Client: A phenylalanine on a helix of 3-hydroxyanthranilate 3,4-dioxygenase, amid proline-rich stretches, marks the site for this nanobody.

Target: MLPAPLNLQAWIEEHRHLLKPPVGNKCIYDGDFIVMVVGGPNARTDFHWDEGPEWFYQLEGEMVLRVQEHPHGGPGAVRDIPIRAGEIFLLPPRVPHSPQRLPGSVGLVVERRRQAHEDDGLLWYCERCNHKLYEEFFHLRDIEQDFPPVFDRFYGSEERRTCKHCGHLNPRPARYDPQPDSLADIT

Starting binder: EVQLVESGGGLVQPGGSLRLSCAASGFTLSSIPYIGWVRRAPGKGEELVARIHIKGGITSYADSVKGRFTISADISKNTAYLQMNSLRVEDTAVYYCAKMSFSYADIDITIDYWGQGTLVTVSS

Predicted structure:
């Protein structure tokens, strides 16, 4: 049975409240192609690496896709790629990338399904000198289950957050610990 | 309906031990990324004491309790535990079990729900 066509603009209007923190994105098709609608803003500094290409189409507002053009990082390895409303971009496989999404922005991201032998990677680079701090590769089954332990191993370690090249201690995200307002309403 | 029911609190002398339990219902522990313990001492704010990533088993502790407290989870019993050893007077607090979610967009960990708490009193 074939599904009916999805009116994407109507879907966006109905779900706009989810296209910002804390949720930020929604998967609308999850098959051989994975199609996500992604909003902003975001406050991430990690780089993601996957074995498939990623296709970007910016529907509203702007994003900047930050990429590492050299695997080890360092000066001159970072490239910022602006993707504006109406623009498309195909990211080749195995390029570390970090989407920087502006408030009110809405984009599509299309990926192919991971195969059993394929890995995903998370990588961090020093905010001062861009040398690599830490990387971890793993088979991704579920973002909400598989990403958190990797973030815990990086952000929970001052050693890993300290740049071995320049000595800078890279910060943790501001909301990495539970926030007081999330605790307020039960007692 | 989501419920977290803490138990195991009580009065204990300094240097003693207690084991807190957190029985979850209305969801399975395997369906969430984190469960943890928050304490509120008299006249103080909330402190995240311990957190465990259910699937991965990785744990995190406040500096004040490292080496003395151990968090664990038993998925088959849908229950989380906090083993508290070498207790001190400053550990006196109400201890809350906390269900936590993870936001990939912001790397943001949010407490979705916590229970009524269980009182731990450490005194001579």
């Amino acid at each position: 049975m074939l599904p009916a066509p999805l009116n994407l603009q109507a879907w966006i209007e109905e779900h706009r409240h989810l296209l910002k923190p804390p949720v930020g994105n929604k998967c609308i098709y999850d098959g051989d192609f994975i199609v996500m609608v992604v909003g902003g803003p975001n406050a991430r500094t990690d780089f993601h690496w996957d074995e498939g290409p990623e296709w970007f189409y910016q529907l509203e507002g702007e994003m900047v896709l930050r990429v590492q053009e050299h695997p080890h990082g360092g000066p001159g390895a970072v490239r910022d790629i602006p993707i504006r409303a109406g623009e498309i971009f195909l990211l080749p496989p195995r390029v570390p990338h970090s989407p920087q999404r502006l408030p009110g922005s809405v984009g599509l991201v299309v990926e192919r399904r991971r195969q059993a032998h394929e890995d995903d990677g998370l990588l961090w680079y020093c905010e001062r000198c861009n040398h690599k701090l830490y990387e971890e590769f793993f088979h991704l089954r579920d973002i909400e289950q598989d990403f958190p332990p990797v973030f815990d191993r990086f952000y929970g370690s001052e050693e890993r957050r300290t740049c071995k090249h320049c000595g800078h201690l890279n910060p943790r995200p501001a909301r990495y610990d539970p926030q007081p307002d999330s605790l307020a309403d039960i007692t | 309906e989501v419920q977290l029911v803490e138990s195991g609190g009580g009065l204990v002398q300094p240097g003693g031990s207690l084991r807190l339990s957190c029985a979850a219902s209305g969801f399975t522990l395997s369906s969430i990324p984190y469960i943890g313990w928050v304490r509120r001492a008299p006249g103080k704010g909330e402190e995240l004491v311990a957190r465990i990533h259910i699937k991965g088993g990785i744990t995190s502790y406040a500096d004040s309790v490292k080496g003395r407290f151990t968090i664990s989870a038993d998925i088959s019993k849908n229950t989380a535990y906090l083993q508290m050893n070498s207790l001190r007077v400053e550990d006196t607090a109400v201890y809350y079990c906390a269900k936590m979610s993870f936001s990939y967009a912001d790397i943001d960990i949010t407490i979705d729900y916590w229970g009524q708490g269980t009182l731990v009193t450490v005194s001579s």

Consultant: That is target F151, numbering each chain sequentially rather than by an antibody scheme. All structures and binding effects here are model predictions, so experiments might show otherwise.

Client: In binder CDR1, I32 grazes target Q145. What does I32Y do to the strength of the complex?

Consultant: It is predicted to weaken it, so the start stands. Tyrosine also just grazes Q145, while binder K55 loses its salt bridge to target D146, a possible cause.

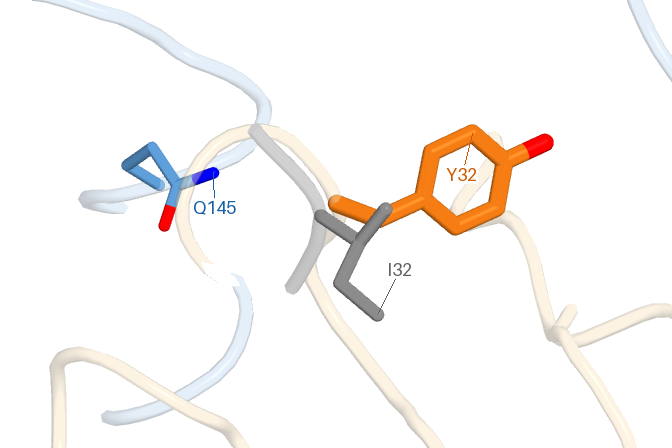
I32Y beside target Q145, with the old side chain gray, the new one orange and target residues blue. Only one of the repeated predictions is pictured each time, with dashes for its possible hydrogen bonds; the text counts only contacts that most of the models share.

Client: In CDR3, A105 only brushes target P22 to G24 and N42 to R44. Does A105F improve binding, or is it a liability?

Consultant: It improves predicted binding and is carried forward. The ring lies against target P21, V23, G24, V38, G39, P41 and N42, probably filling space that alanine leaves empty.

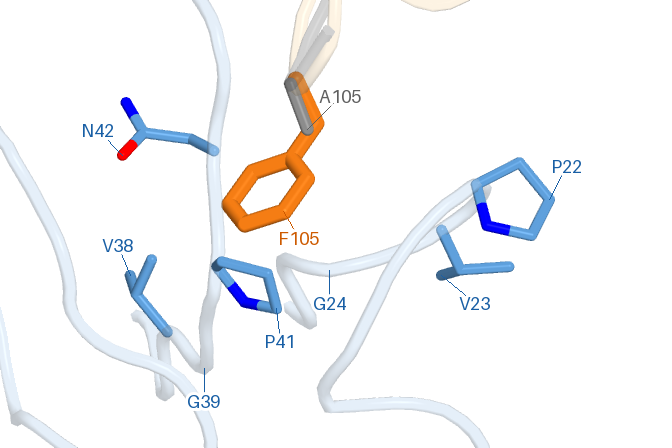
A105F among target V23, G24, V38, P41 and N42.

Client: Binder I107 rests on target R44, F151 and P173. Can I107E be regarded as beneficial?

Consultant: No, it is modelled as detrimental. Glutamate hydrogen bonds to target T45 and Y155, but approaches negatively charged D46, and binder D108 loses its salt bridge. Those costs likely outweigh the new bonds.

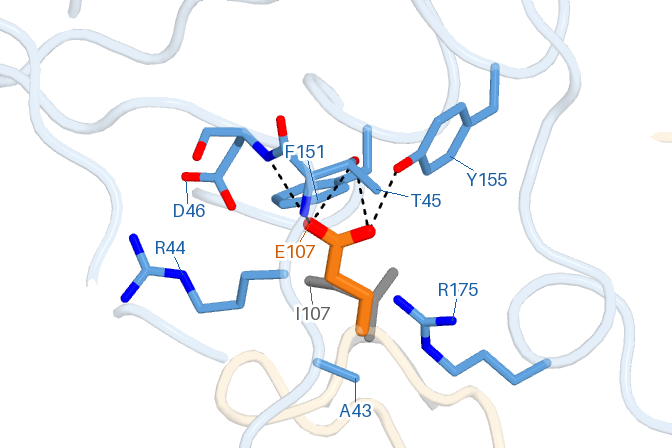
I107E with target R44, T45, D46, F151 and Y155.

Client: G56 in CDR2 has no lasting target contact. What does G56A do to the complex?

Consultant: It strengthens it in the model and is kept. The added methyl meets target P149, apparently extending the nonpolar contact along the helix.

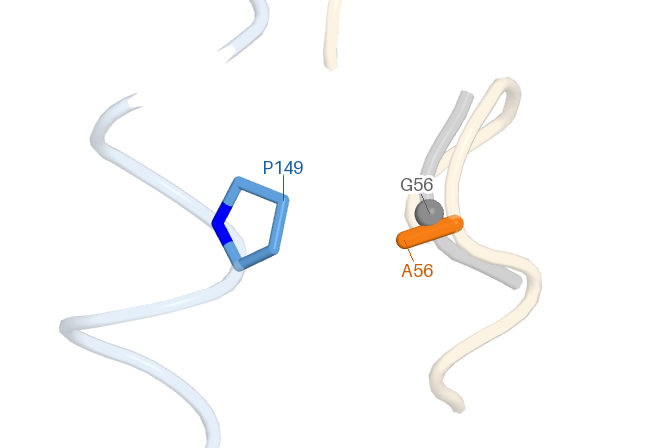
G56A beside target P149.

Client: Nearby, binder H53 touches target P148 and P149 and hydrogen bonds to the Q145 backbone. Is H53Y an improvement or a liability?

Consultant: A severe predicted liability. This variant cannot be placed reliably on the target, so there are no contacts to explain why.

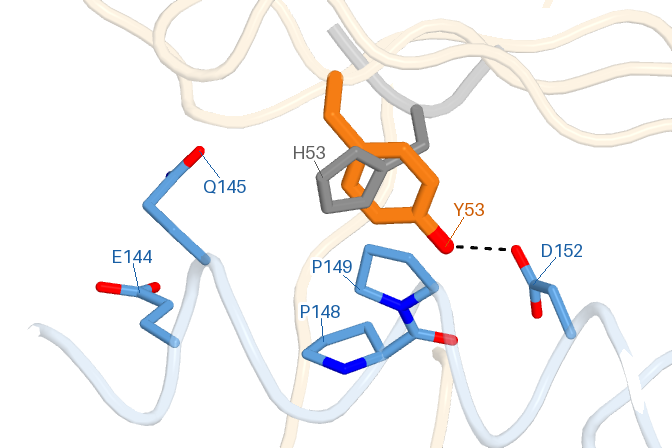
H53Y with target Q145, P148 and P149.

Client: Binder F105 sits between the target loops bearing G24 and N42, and I107 touches target R44, F151, P173 and Y176. Are F105H and I107G together beneficial?

Consultant: No, they are predicted to be highly detrimental. Histidine bonds to the target P41 backbone but covers less surface, and glycine offers only a backbone bond to target R175. Lost packing is plausible, though the pair doesn't apportion blame.

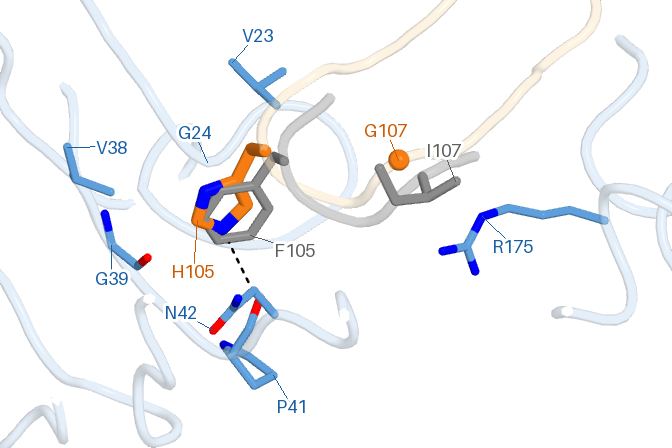
F105H and I107G with target G24, P41, N42 and R175.

Client: At that same seat between the loops, what does F105W do to the complex?

Consultant: It weakens the modelled complex. Tryptophan shifts toward target N25 and V38, leaving P41 and N42, and binder I109 loses its backbone bond to target R175. The bigger ring may displace CDR3.

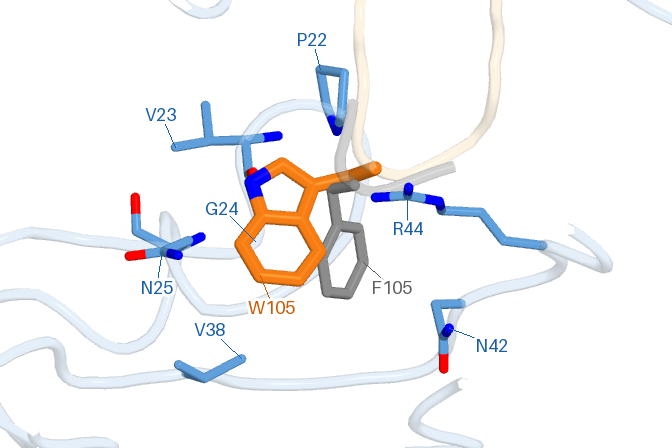
F105W with target V23, G24, N25 and V38.

Client: Binder D108 forms a salt bridge with target R175. Does D108E help binding or hurt it?

Consultant: It helps predicted binding and joins the best design so far. The salt bridge goes, but binder I109 switches its backbone bond to target Y176, and framework L48 meets target D177. That rearrangement may supply the gain.

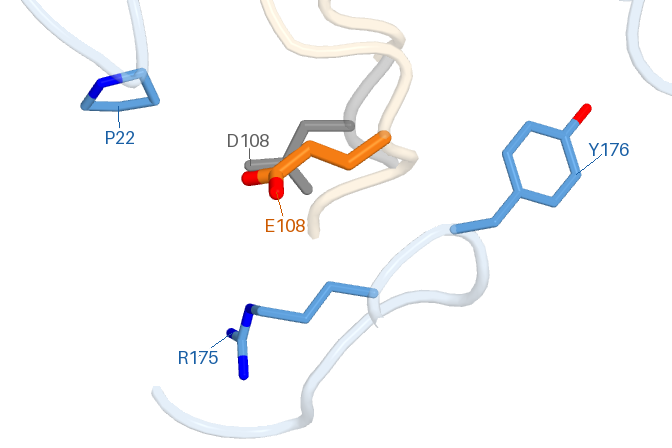
D108E near target R175 and Y176.

Client: F102 in CDR3 leans on target P148 and F151. Can F102L be considered beneficial?

Consultant: No, it is computed to be detrimental. Leucine keeps both partners and adds target Y176, but binder L48 and M100 lose contacts. A flat ring may fit this helix better.

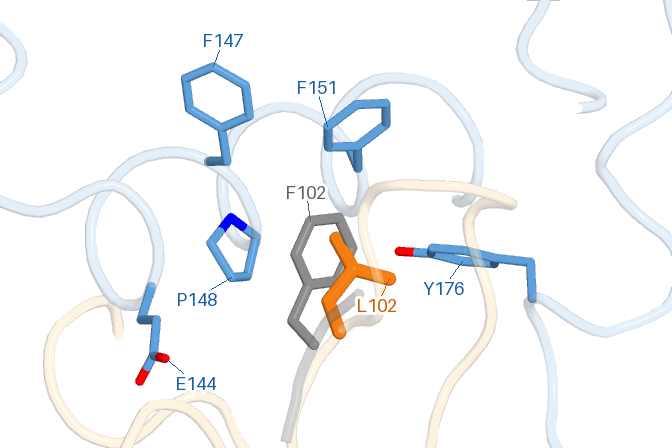
F102L with target P148, F151 and Y176.

Client: And what does F102Y, changing that same ring against P148 and F151, do to the complex?

Consultant: It is predicted to weaken it greatly. Tyrosine leaves F151 for target E144 and F147, and binder Y104 no longer lies against target R44. Presumably the hydroxyl suits the nonpolar spot poorly.

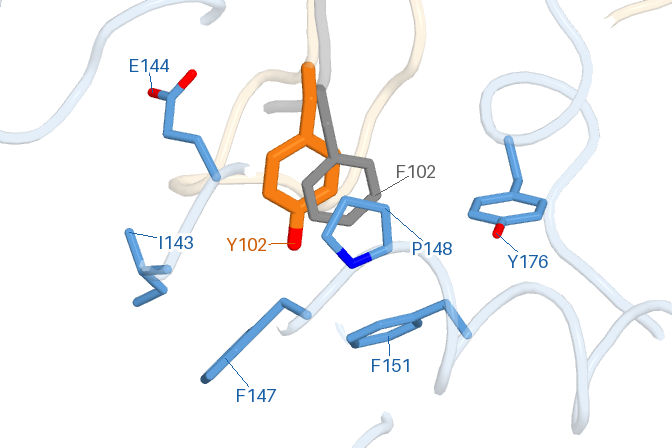
F102Y with target E144, F147, P148 and F151.

Client: Y34 in CDR1 touches target P148 and hydrogen bonds to D152. Does Y34W improve binding, or is it a liability?

Consultant: It's a liability in the model. Tryptophan preserves those contacts, but binder I109 loses its backbone bond to target Y176, suggesting that the bulk disturbs the fit elsewhere.

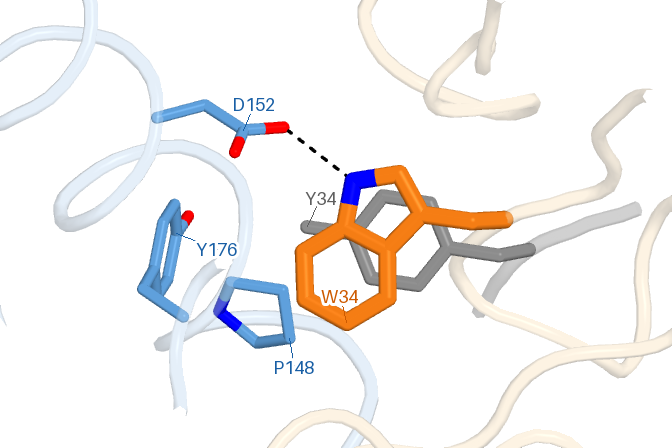
Y34W with target P148, D152 and Y176.

Client: Binder F105 still spans the target's G24 and N42 loops. With D108E present, is F105W beneficial?

Consultant: No, it is predicted to be inconsequential, so phenylalanine stays. Tryptophan now retains the old contacts and adds target N25 and V38, perhaps offset by binder Y104 leaving target F151. A mutation's effect can depend on its background.

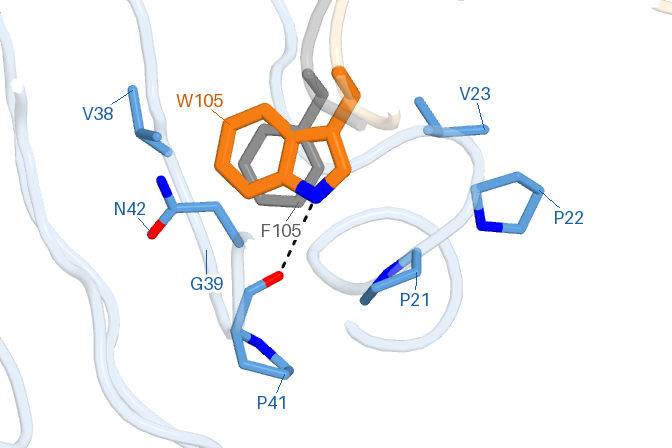
F105W with target P21, V38, P41 and N42.

Client: Binder S31 skims target Q145, and binder D106 rests on target P21. What do S31G and D106S together do to the complex?

Consultant: They strengthen it in the prediction, and both are kept. Neither new residue makes much contact, but binder P33 meets target E144 and binder Y104 gains a backbone bond to target R44. The loops may settle better, through either mutation or both.

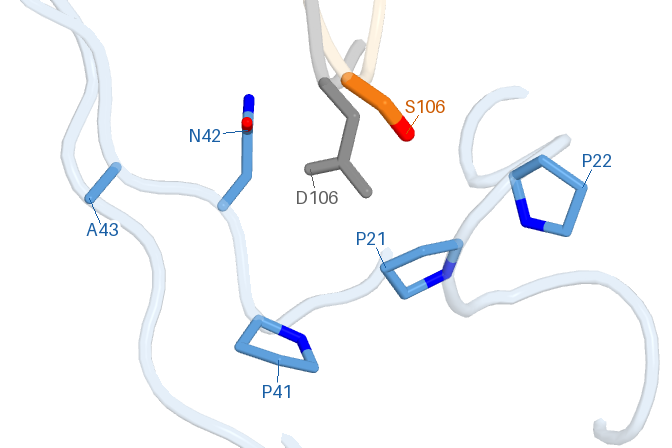
D106S near target P21, P22 and N42.

Client: The backbone of binder I32 now hydrogen bonds to target Q145. Does I32T help or hurt?

Consultant: Neither; it's computed to be neutral, and isoleucine stays. Threonine only skims Q145, suggesting that bond contributes little.

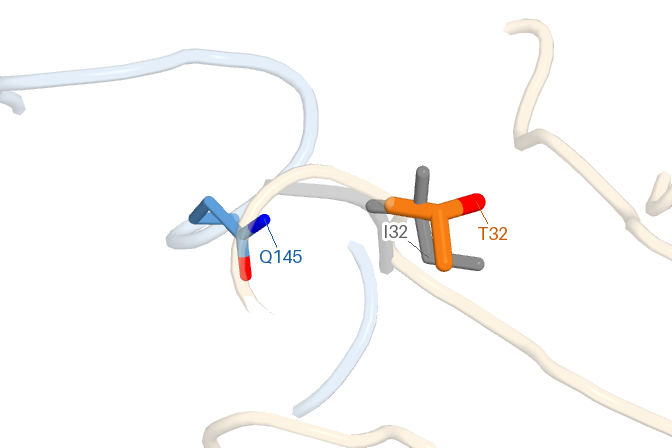
I32T beside target Q145.

Client: Binder I107 contacts target R44, F151 and Y176, while D112, also in CDR3, has no stable partner. Can I107A with D112N be regarded as beneficial?

Consultant: No, the model finds the pair detrimental. Alanine retains only F151, and asparagine scarcely reaches target L183. Lost bulk at 107 is the likelier cause, though this variant doesn't isolate it.

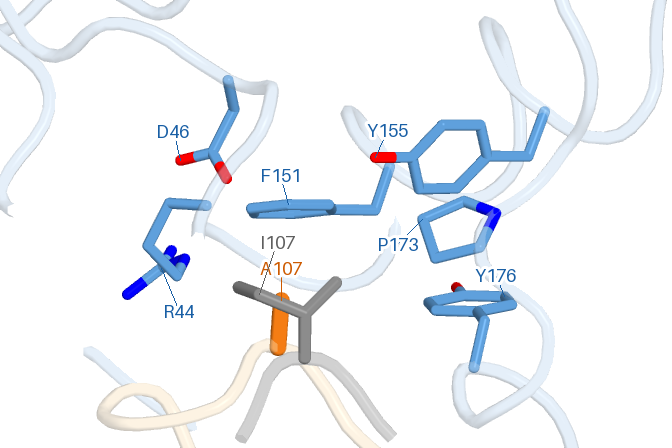
I107A with target R44, F151 and Y176.

Client: Binder P33 sits against target E144, and binder S106 lightly touches target P21, P22 and N42. What do P33H and S106D do to the complex?

Consultant: They sharply weaken predicted binding. Histidine bonds to the E144 backbone and aspartate makes only glancing contact, while binder framework residues V38 and L48 leave target L183 and D177. Either mutation might be shifting the binder.

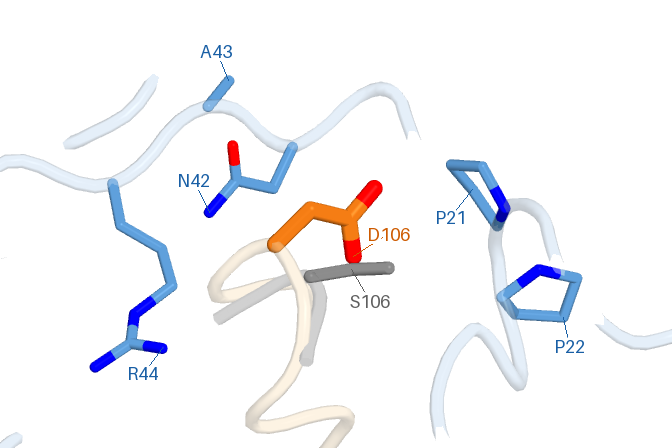
S106D near target P21, N42, A43 and R44.

Client: T110 in CDR3 makes no consistent contact. Is T110F an improvement or a liability?

Consultant: Neither, by the prediction, and it isn't kept. The ring just reaches target P178, probably burying too little surface to matter.

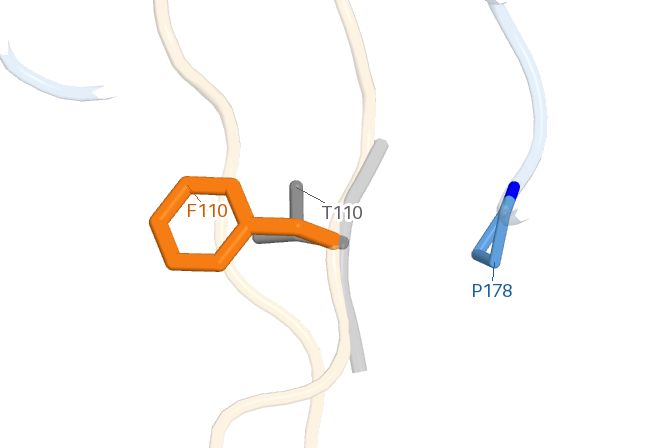
T110F beside target P178.

Client: Returning to binder I107, against target R44, F151 and Y176, is I107G alone beneficial?

Consultant: No, it is predicted to be strongly detrimental. Glycine hardly reaches R44 and F151 and loses Y176. With the other variants here, that points to a need for nonpolar bulk.

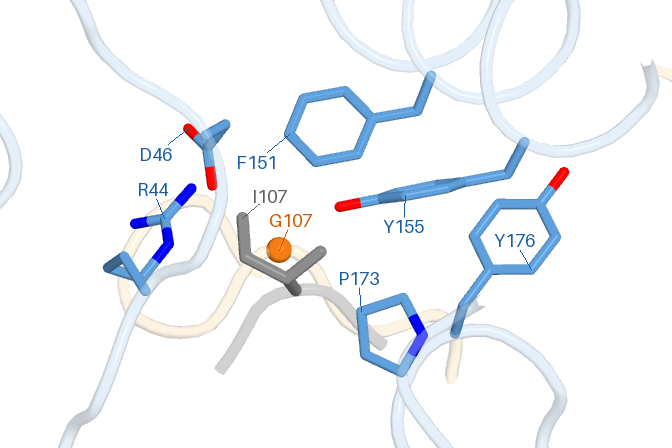
I107G with target R44, F151 and Y176.

Client: Which design comes out best overall?

Consultant: The one carrying S31G, G56A, A105F, D106S and D108E. Its predicted binding is far better than the start's, and its interface is confidently modelled.

Its sequence: EVQLVESGGGLVQPGGSLRLSCAASGFTLSGIPYIGWVRRAPGKGEELVARIHIKAGITSYADSVKGRFTISADISKNTAYLQMNSLRVEDTAVYYCAKMSFSYFSIEITIDYWGQGTLVTVSS

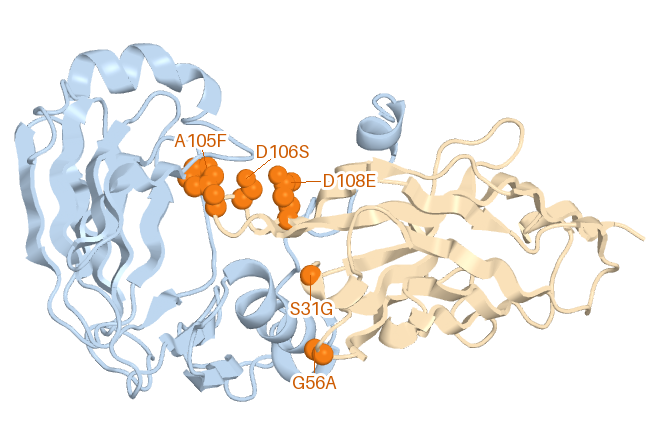
The final complex, with the target pale blue, the binder pale orange and side chains that differ from the start as orange spheres.

Client: So what does this target want from a binder?

Consultant: The predictions favor a CDR3 with well-fitted nonpolar side chains: phenylalanine at 105 between the target's loops, and phenylalanine at 102 and isoleucine at 107 against target F151. Along the target helix from Q145 to D152, they favor binder Y34, H53 and A56. Glutamate at 108, and glycine at 31 paired with serine at 106, seem to help indirectly. Binder R51, Y104 and I109 supply salt bridges or hydrogen bonds, though no variant changes them.

The predictions argue against shrinking 107 or making it acidic, leucine or tyrosine at 102, bulkier aromatics at 32, 34 and 53, and combining P33H with S106D. Tryptophan at 105 is neutral at best.